A nanobody against a bacterial plasmid maintenance system killer protein

A phenylalanine near the end of a short helix sits in the middle of this site on the plasmid maintenance system killer, a bacterial protein. To one side runs the target's N-terminal loop, and to the other lies a second helix carrying a leucine, an arginine and two aspartates. Every structure and outcome here is a computed prediction, with nothing measured at the bench.

The target sequence: MIVSFRHKGLAKLFASGSSPKVAPALHNRCLRILDALDAASAPGGMNFPGFDFHALNGFNPTRYTVHVNGPWCITFEFEGENAARVDLEQYH

The starting nanobody: QLQLVESGGGLVQAGGSMRLSCAASGSVEGKVFGWHRQAPGKQRELVAAIFADGTLEDDSVKGRFTISRDNTKNTVYLQMNSLKVEDTAVYYCARRYPSLGFSLYWGQGTQVTVSS

Structure prediction before any mutation:
Amino acid sequence: MIVSFRHKGLAKLFASGSSPKVAPALHNRCLRILDALDAASAPGGMNFPGFDFHALNGFNPTRYTVHVNGPWCITFEFEGENAARVDLEQYH
Amino acid sequence: QLQLVESGGGLVQAGGSMRLSCAASGSVEGKVFGWHRQAPGKQRELVAAIFADGTLEDDSVKGRFTISRDNTKNTVYLQMNSLKVEDTAVYYCARRYPSLGFSLYWGQGTQVTVSS
């Protein structure tokens, strides 16, 4: 279950289905990723084909990433069975 | 079988206050809920949302509306203060269902009419 967001625009997108802070072209893909993340009970539950799920180097606690589109990724941590500090970032 | 039932709407004078309730058929604790409104001839818009660790308010209602929940009653509230005629709308409670879909679950709505 998602318990917290770093990105306010992503939080609004998850709550309402739209957000002025997130490009419209990313909305559907972000929502699919967020729905999967909310259903996950562990980081490995995000390892779907096409998500490019992996851990990021240099973070404590571990942060994970899933590919959205182009340079955009959704990143997050896990606290027990809960996803936390969910963010939308550019990744190169 | 998720059910959301809104109540507490009605007629109120401008400057007045009103509290809306959203009774859920299951637990509300830690889950994402939103209050939306639809004025005549307009699109439905989010006015407030509640998360496990915070809330979000649309700028048009910031400082006037407060979303909250009571976990023991499985109920989400919208406290509306300093009401304006432009707040007149049907108010809906909605919940994000954990799935691979885009769907929100909606209640039936409750009418709020603000008279001058």

Numbering is sequential along each chain and follows no antibody scheme, which makes that phenylalanine Phe14. At the start, the nanobody's Arg96 in CDR3 lies against it, hydrogen-bonds to its backbone and forms a salt bridge with target Asp35. Val32 in CDR1 meets target Phe14 and Ala15. CDR2 runs along the N-terminal loop and the short helix, where its Asp58 pairs with target Lys12, and framework residues His36 and Leu46 rest against target Ser16. This design is the current lead until a mutant improves on it.

The first mutant, A52I in CDR2, is predicted to weaken binding. The binder's Ala52 sits against target Val3, and with isoleucine there the complex cannot be modelled with confidence. A branched side chain may be too bulky for a spot so close to the loop.

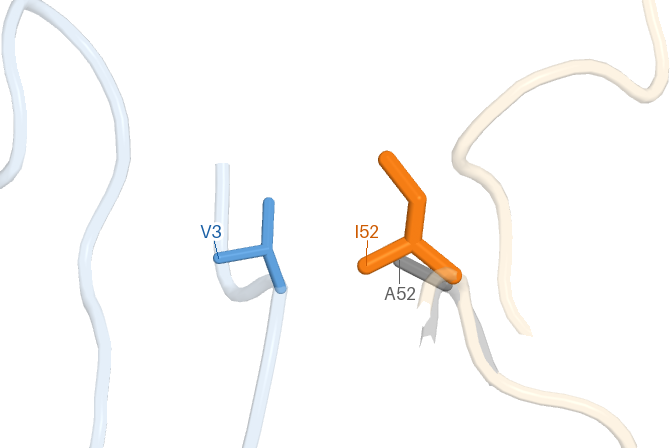
A52I beside target Val3, with the old side chain in gray, the new one in orange and target residues in blue. Throughout, dashed lines are the polar contacts of just the one model drawn; the text follows the consensus of the predictions, so the two can differ.

F51M with L56W, both in CDR2, underperforms in silico. In the current lead, Phe51 covers target Phe5, Ala11 and Ala15, while Leu56 leans on target Lys12. The mutant has no reliable placement, so there are no new contacts to read, and either edit could be responsible.

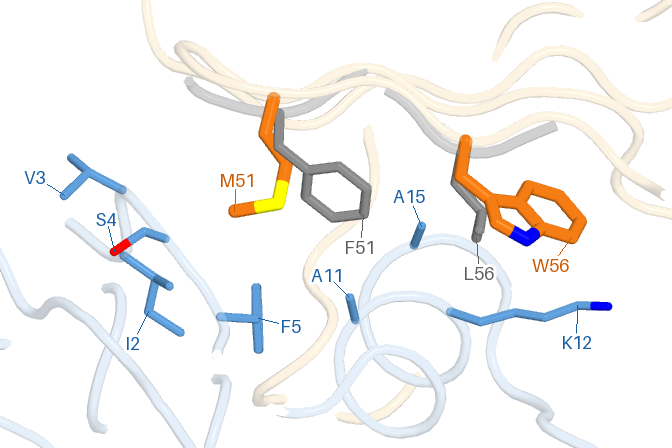
F51M and L56W laid onto the earlier design's pose, near target Phe5, Ala11, Lys12 and Ala15.

F51Y with D53T is predicted to strengthen binding greatly, and this mutant becomes the current lead. The nanobody shifts, and its ring at 51 keeps target Phe5 while exchanging Ala11 and Ala15 for Val3 and Phe14. Where the binder's Asp53 met target Ser4, threonine only grazes Val3. Phe102 in CDR3 picks up target Gly17, and framework His36 leaves target Ser16. The new seating may suit the hydrophobic patch better, but the credit belongs to the pair.

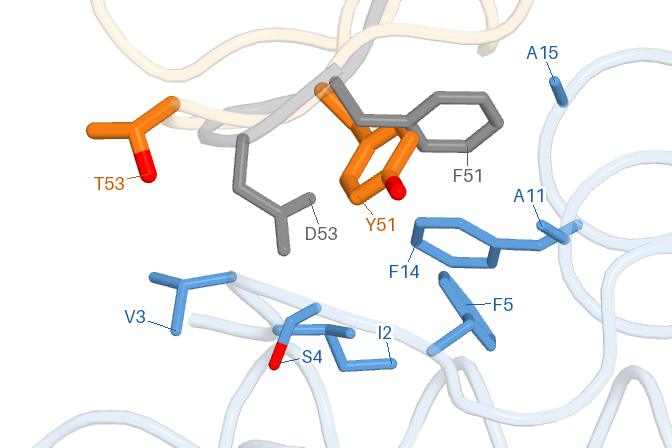
F51Y and D53T with target Val3, Ser4, Phe5 and Phe14.

G54E, also in CDR2, is predicted to be advantageous and is carried forward. Glycine hardly reaches target Val3, whereas glutamate lies against Ser4. No salt bridge appears, so the benefit plausibly comes from having a side chain to lay along the loop. Elsewhere the binder's His36 regains target Ser16 as its Leu104 lets go, and its Phe102 adds target Ala15.

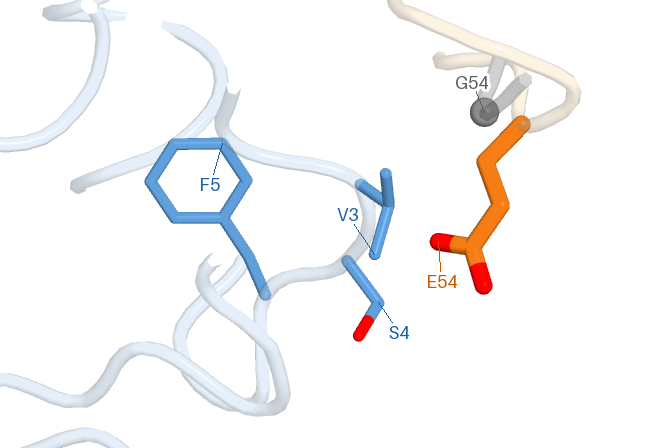
G54E alongside target Val3, Ser4 and Phe5.

In CDR3, F102S is predicted to be harmful. The phenylalanine spans target Ala15, Ser16, Gly17 and Leu31, linking the end of the short helix to the second one. Serine keeps only a faint touch on Leu31. The binder's Tyr51 and Thr53 gain hydrogen bonds to the target backbone, but these apparently do not repay the loss of a broad nonpolar surface.

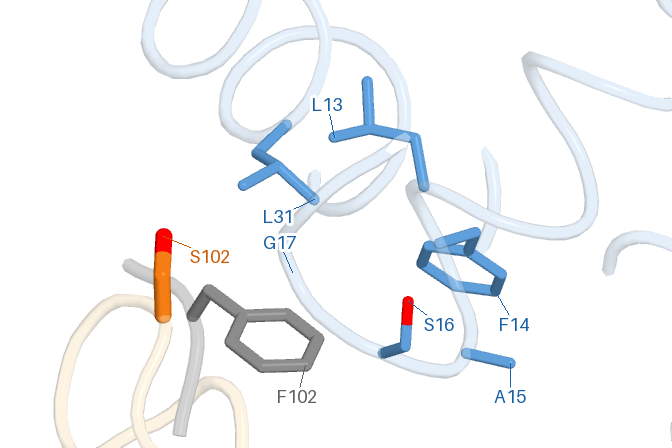
F102S with target Ala15, Ser16, Gly17 and Leu31.

R96F with G101K, both in CDR3, is predicted to weaken binding sharply. In the current lead, Arg96 ties the backbone of target Phe14 to Asp35, and Gly101 just brushes that aspartate. No trustworthy complex emerges for the mutant. A phenyl ring can supply neither the hydrogen bond nor the charge of arginine, which is a likely cause, although the lysine may contribute.

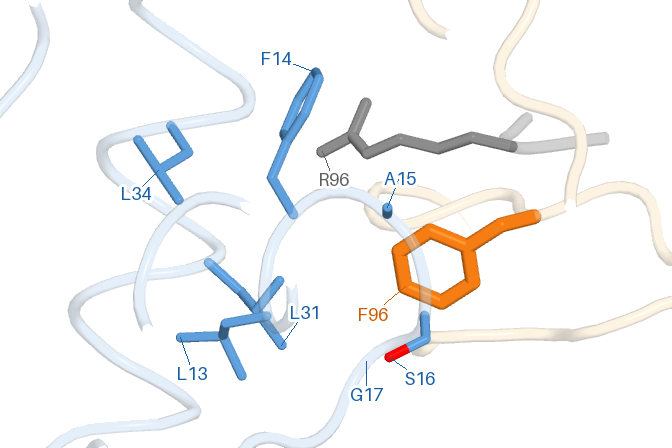
R96F among target Phe14, Ala15, Leu31 and Leu34.

L56V is predicted to be tolerated, with no real change, and the current lead keeps its leucine. That side chain contacts target Ala11 and Lys12; valine holds both and adds Lys8, while the binder's Asp59 gains a salt bridge to target Lys21. Either aliphatic residue seems adequate against an alanine and the hydrocarbon stems of lysines.

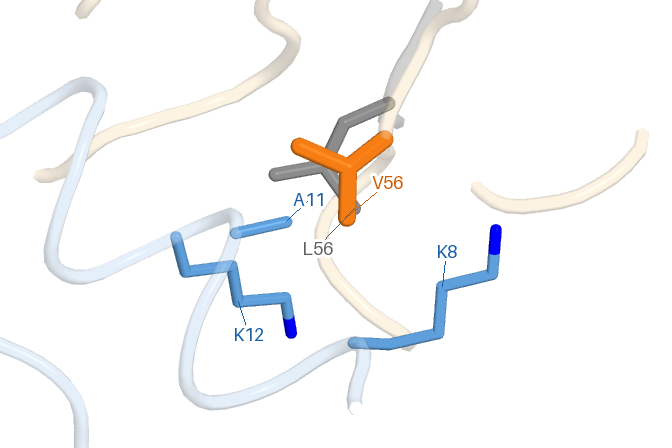
L56V next to target Lys8, Ala11 and Lys12.

Y51M is predicted to be harmless but brings no gain, so tyrosine stays. In the current lead the ring touches target Val3, Ser4, Phe5 and Ala11, of which methionine retains only Phe5. The binder's Ala52 also loses target Val3, but its Thr53 and Glu54 gain hydrogen bonds to the backbone of target Val3 and Phe5, which may compensate. An aromatic ring at 51 is evidently dispensable in this setting.

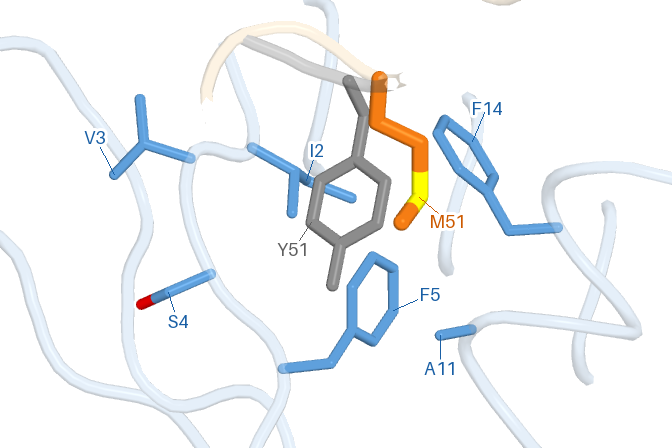
Y51M with target Val3, Ser4, Phe5 and Ala11.

The CDR1 edit V32A is predicted to be severely damaging. Valine fits against target Phe14 and Ala15, and alanine scarcely reaches either. The binder's Arg96 also stops lying against target Phe14, and its Phe102 loses target Ala15, although CDR3 makes new contacts elsewhere. Such a cost for two methyl groups suggests that valine fills a central space and helps seat its neighbours.

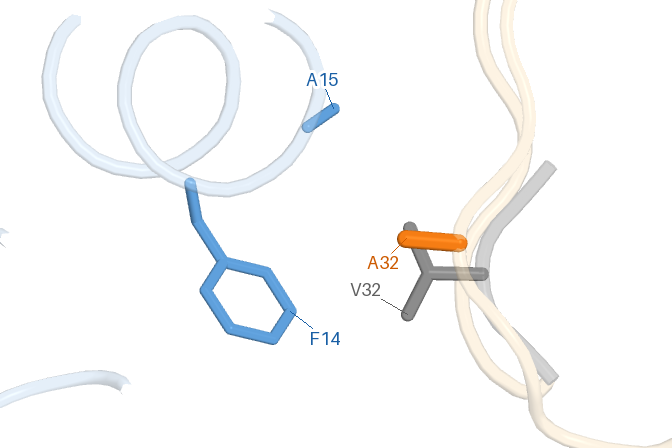
V32A facing target Phe14 and Ala15.

The mutant carrying R96T and L100F underperforms badly in silico. Threonine hydrogen-bonds to the backbone of target Ala15, but arginine's hold on Phe14 and its salt bridge to Asp35 are gone. Binder position 100, once only skimming target Asp35, now hydrogen-bonds to it through the backbone, as does the binder's Ser99. These neutral bonds look like a poor substitute for the ion pair, though the two edits cannot be separated.

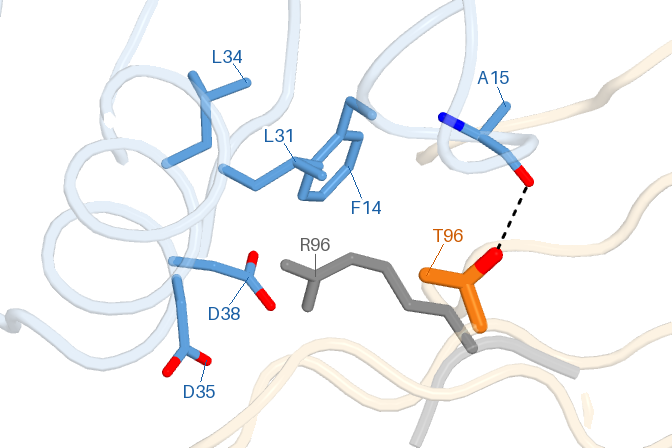
R96T with target Phe14, Ala15, Asp35 and Asp38.

G30N in CDR1 with P98R in CDR3 is predicted to be helpful, and both edits enter the current lead. Asparagine settles against target Met1, which glycine hardly met. Arginine turns proline's marginal contact with target Asp35 into close contact and a salt bridge, and reaches Ala39 as well. The binder's Arg96 adds a salt bridge to target Asp38. Both edits extend the nanobody's reach, and either could account for the gain.

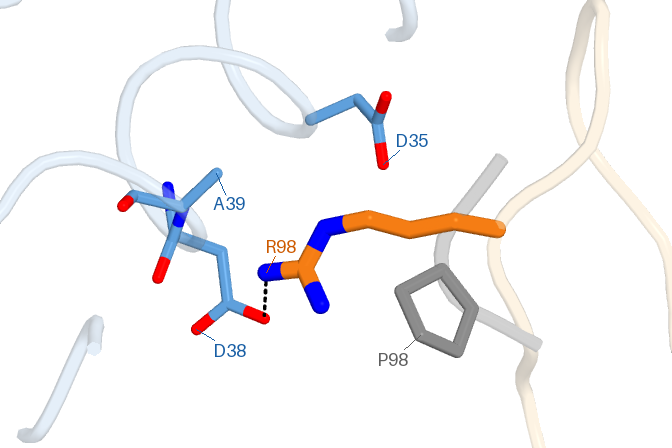
P98R near target Asp35, Asp38 and Ala39.

N30L with R96Y is predicted to be very harmful. The edits replace the asparagine on target Met1 and the arginine that now engages target Phe14, Asp35 and Asp38, and the mutant's position on the target is uncertain. Removing a positive charge from between two carboxylates is the more obvious suspect, but leucine is not tested alone.

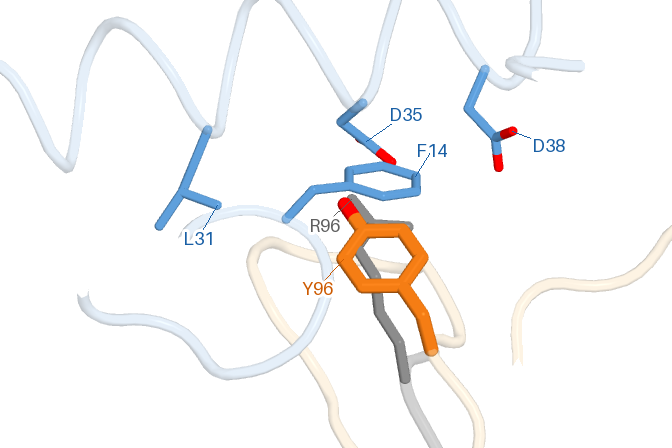
R96Y with target Phe14, Leu31, Asp35 and Asp38.

R98Y outperforms the current lead in silico and takes its place. The arginine lay on target Asp35 and Ala39, whereas tyrosine lies along Leu31, Arg32 and Asp35. The salt bridge from binder position 98 disappears, as does the one from its Arg96 to target Asp38, while its Ala52 gains target Met1. Covering this face of the helix with a flat ring appears to be worth more than the extra ion pairs.

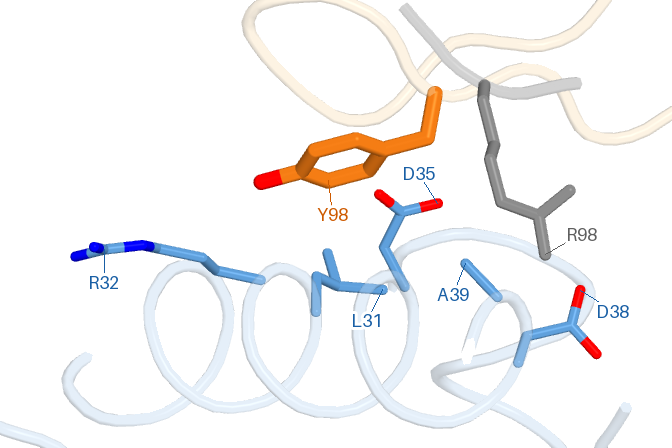
R98Y beside target Leu31, Arg32, Asp35 and Ala39.

Together, Y51H and Y98W are predicted to weaken binding. Histidine keeps target Phe5 but loses Val3, and the binder's Glu54 gains a hydrogen bond to the backbone of target Phe5. Tryptophan meets the same target residues as the tyrosine it replaces. The contacts do not settle the cause, since methionine at 51 also gave up target Val3 without penalty. Histidine's polarity and tryptophan's bulk are both candidates.

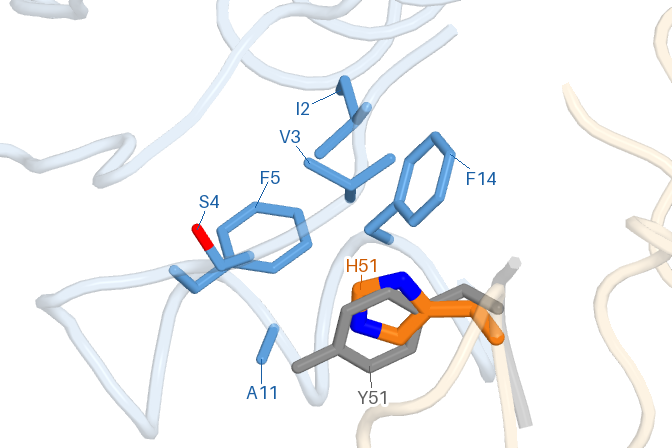
Y51H with target Val3, Phe5, Ala11 and Phe14.

Y51W combined with R96M is predicted to be highly damaging. The current lead has Tyr51 on target Val3 and Phe5, and Arg96 on target Phe14 and Asp35, but the mutant cannot be placed reliably. Methionine offers much of arginine's length without its charged tip, hinting that shape alone is insufficient at 96. Tryptophan could also be crowding the loop.

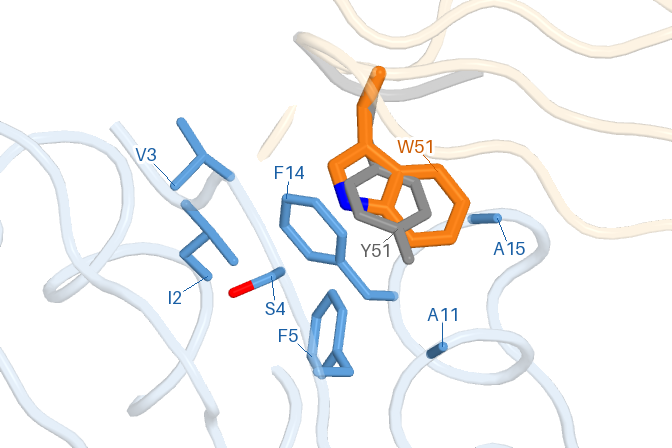
Y51W among target Val3, Phe5, Phe14 and Ala15.

V32F underperforms by a wide margin in silico. The ring keeps valine's contacts with target Phe14 and Ala15 and even adds Phe5. Farther out, however, the binder's Ala52 loses target Met1, and its Tyr98 loses target Leu31 and Arg32. A large residue at the centre probably props the edges apart. Taken with the alanine result, this points to a narrow size preference at 32.

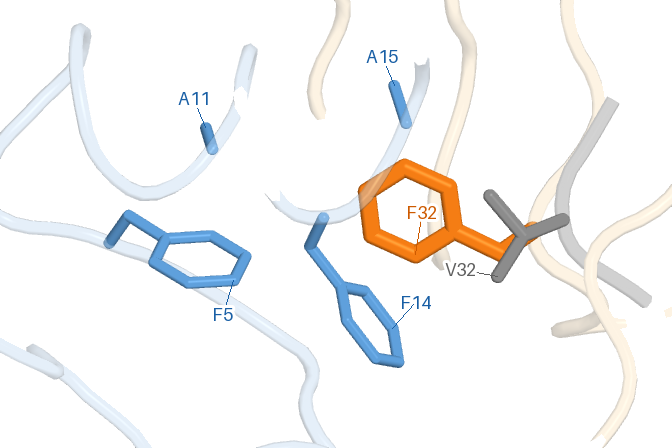
V32F facing target Phe5, Ala11, Phe14 and Ala15.

E57Q in CDR2 with R96T is predicted to weaken binding greatly. Neither side chain at 57 makes a lasting contact with the target. Threonine again finds the backbone of target Ala15 while giving up Phe14 and Asp35. The binder's Tyr51 and Tyr98 both take up contact with target Phe14, at the expense of Val3 and Leu31 respectively. With position 57 out of contact, this is the clearest case against replacing Arg96, though an indirect effect of glutamine remains possible.

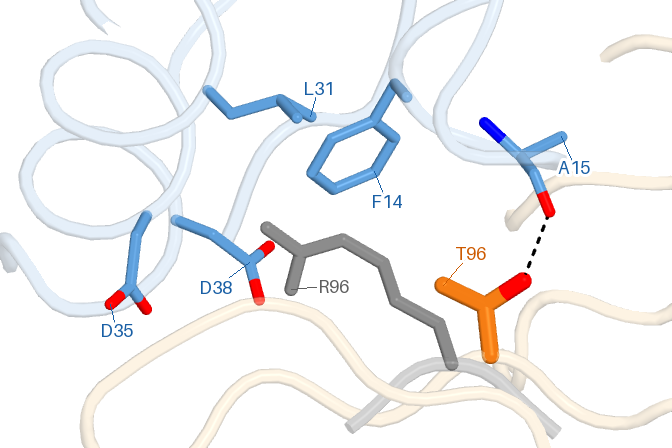
R96T near target Phe14, Ala15, Leu31 and Asp35.

F102V is predicted to be strongly harmful. Valine still reaches target Gly17 and Leu31 but misses Ala15 and Ser16, which the ring also covered. The binder's Tyr98 comes away from target Leu31 and Arg32, and its Ala52 from target Met1. As both serine and valine fall short, position 102 seems to need breadth as well as hydrophobicity.

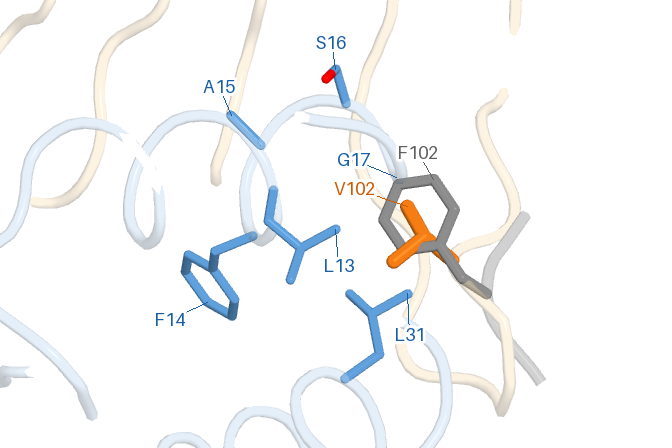
F102V beside target Ala15, Ser16, Gly17 and Leu31.

Back in CDR2, L56F is predicted to be very damaging. Leucine here lies across target Lys8, Ala11 and Lys12, while phenylalanine meets only Lys12. The binder's Tyr51 trades target Val3 for Ala15, and its Tyr98 loses target Leu31 and Arg32. A rigid ring probably fits this helix face poorly and disturbs the wider interface, consistent with the tolerated valine and the setback in the pair containing L56W.

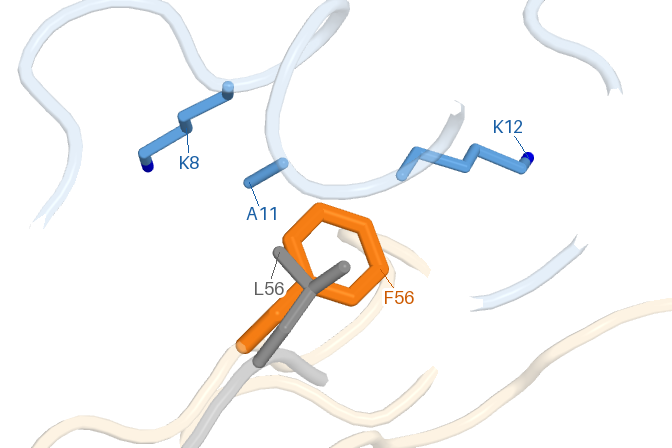
L56F next to target Lys8, Ala11 and Lys12.

The best design overall is the one reached with R98Y, which differs from the start by G30N, F51Y, D53T, G54E and P98Y. It far outperforms the starting nanobody in silico, and its interface is modelled with confidence.

Its sequence: QLQLVESGGGLVQAGGSMRLSCAASGSVENKVFGWHRQAPGKQRELVAAIYATETLEDDSVKGRFTISRDNTKNTVYLQMNSLKVEDTAVYYCARRYYSLGFSLYWGQGTQVTVSS

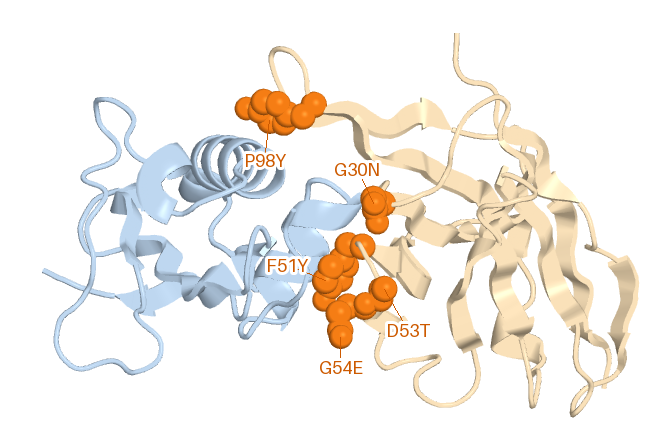
The whole final complex, with the target in pale blue, the nanobody in pale orange and side chains that differ from the start as orange spheres.

The predictions favor a binder built around target Phe14 and Ala15, with positions 32, 96 and 102 carrying the centre. They favor valine at 32, where both a smaller and a larger residue cost heavily, and a broad ring such as phenylalanine at 102 to stretch from target Ala15 to Leu31. At 96 they favor arginine, which joins the backbone of target Phe14 to Asp35. Every mutant lacking it fares far worse, although each also carries a second edit.

Around that centre, the predictions favor tyrosine at binder position 98 along the target's second helix, and a modest aliphatic residue, leucine or valine, at 56. Along the target's N-terminal loop, they favor tyrosine or methionine at binder position 51, a small alanine at 52 and glutamate over glycine at 54. The binder's Asn30 and Thr53 arrive in favorable pairs, so their own value is unresolved. The things to avoid are extra bulk at 32, 52 or 56, a smaller side chain at 32 or 102, and an uncharged residue at 96.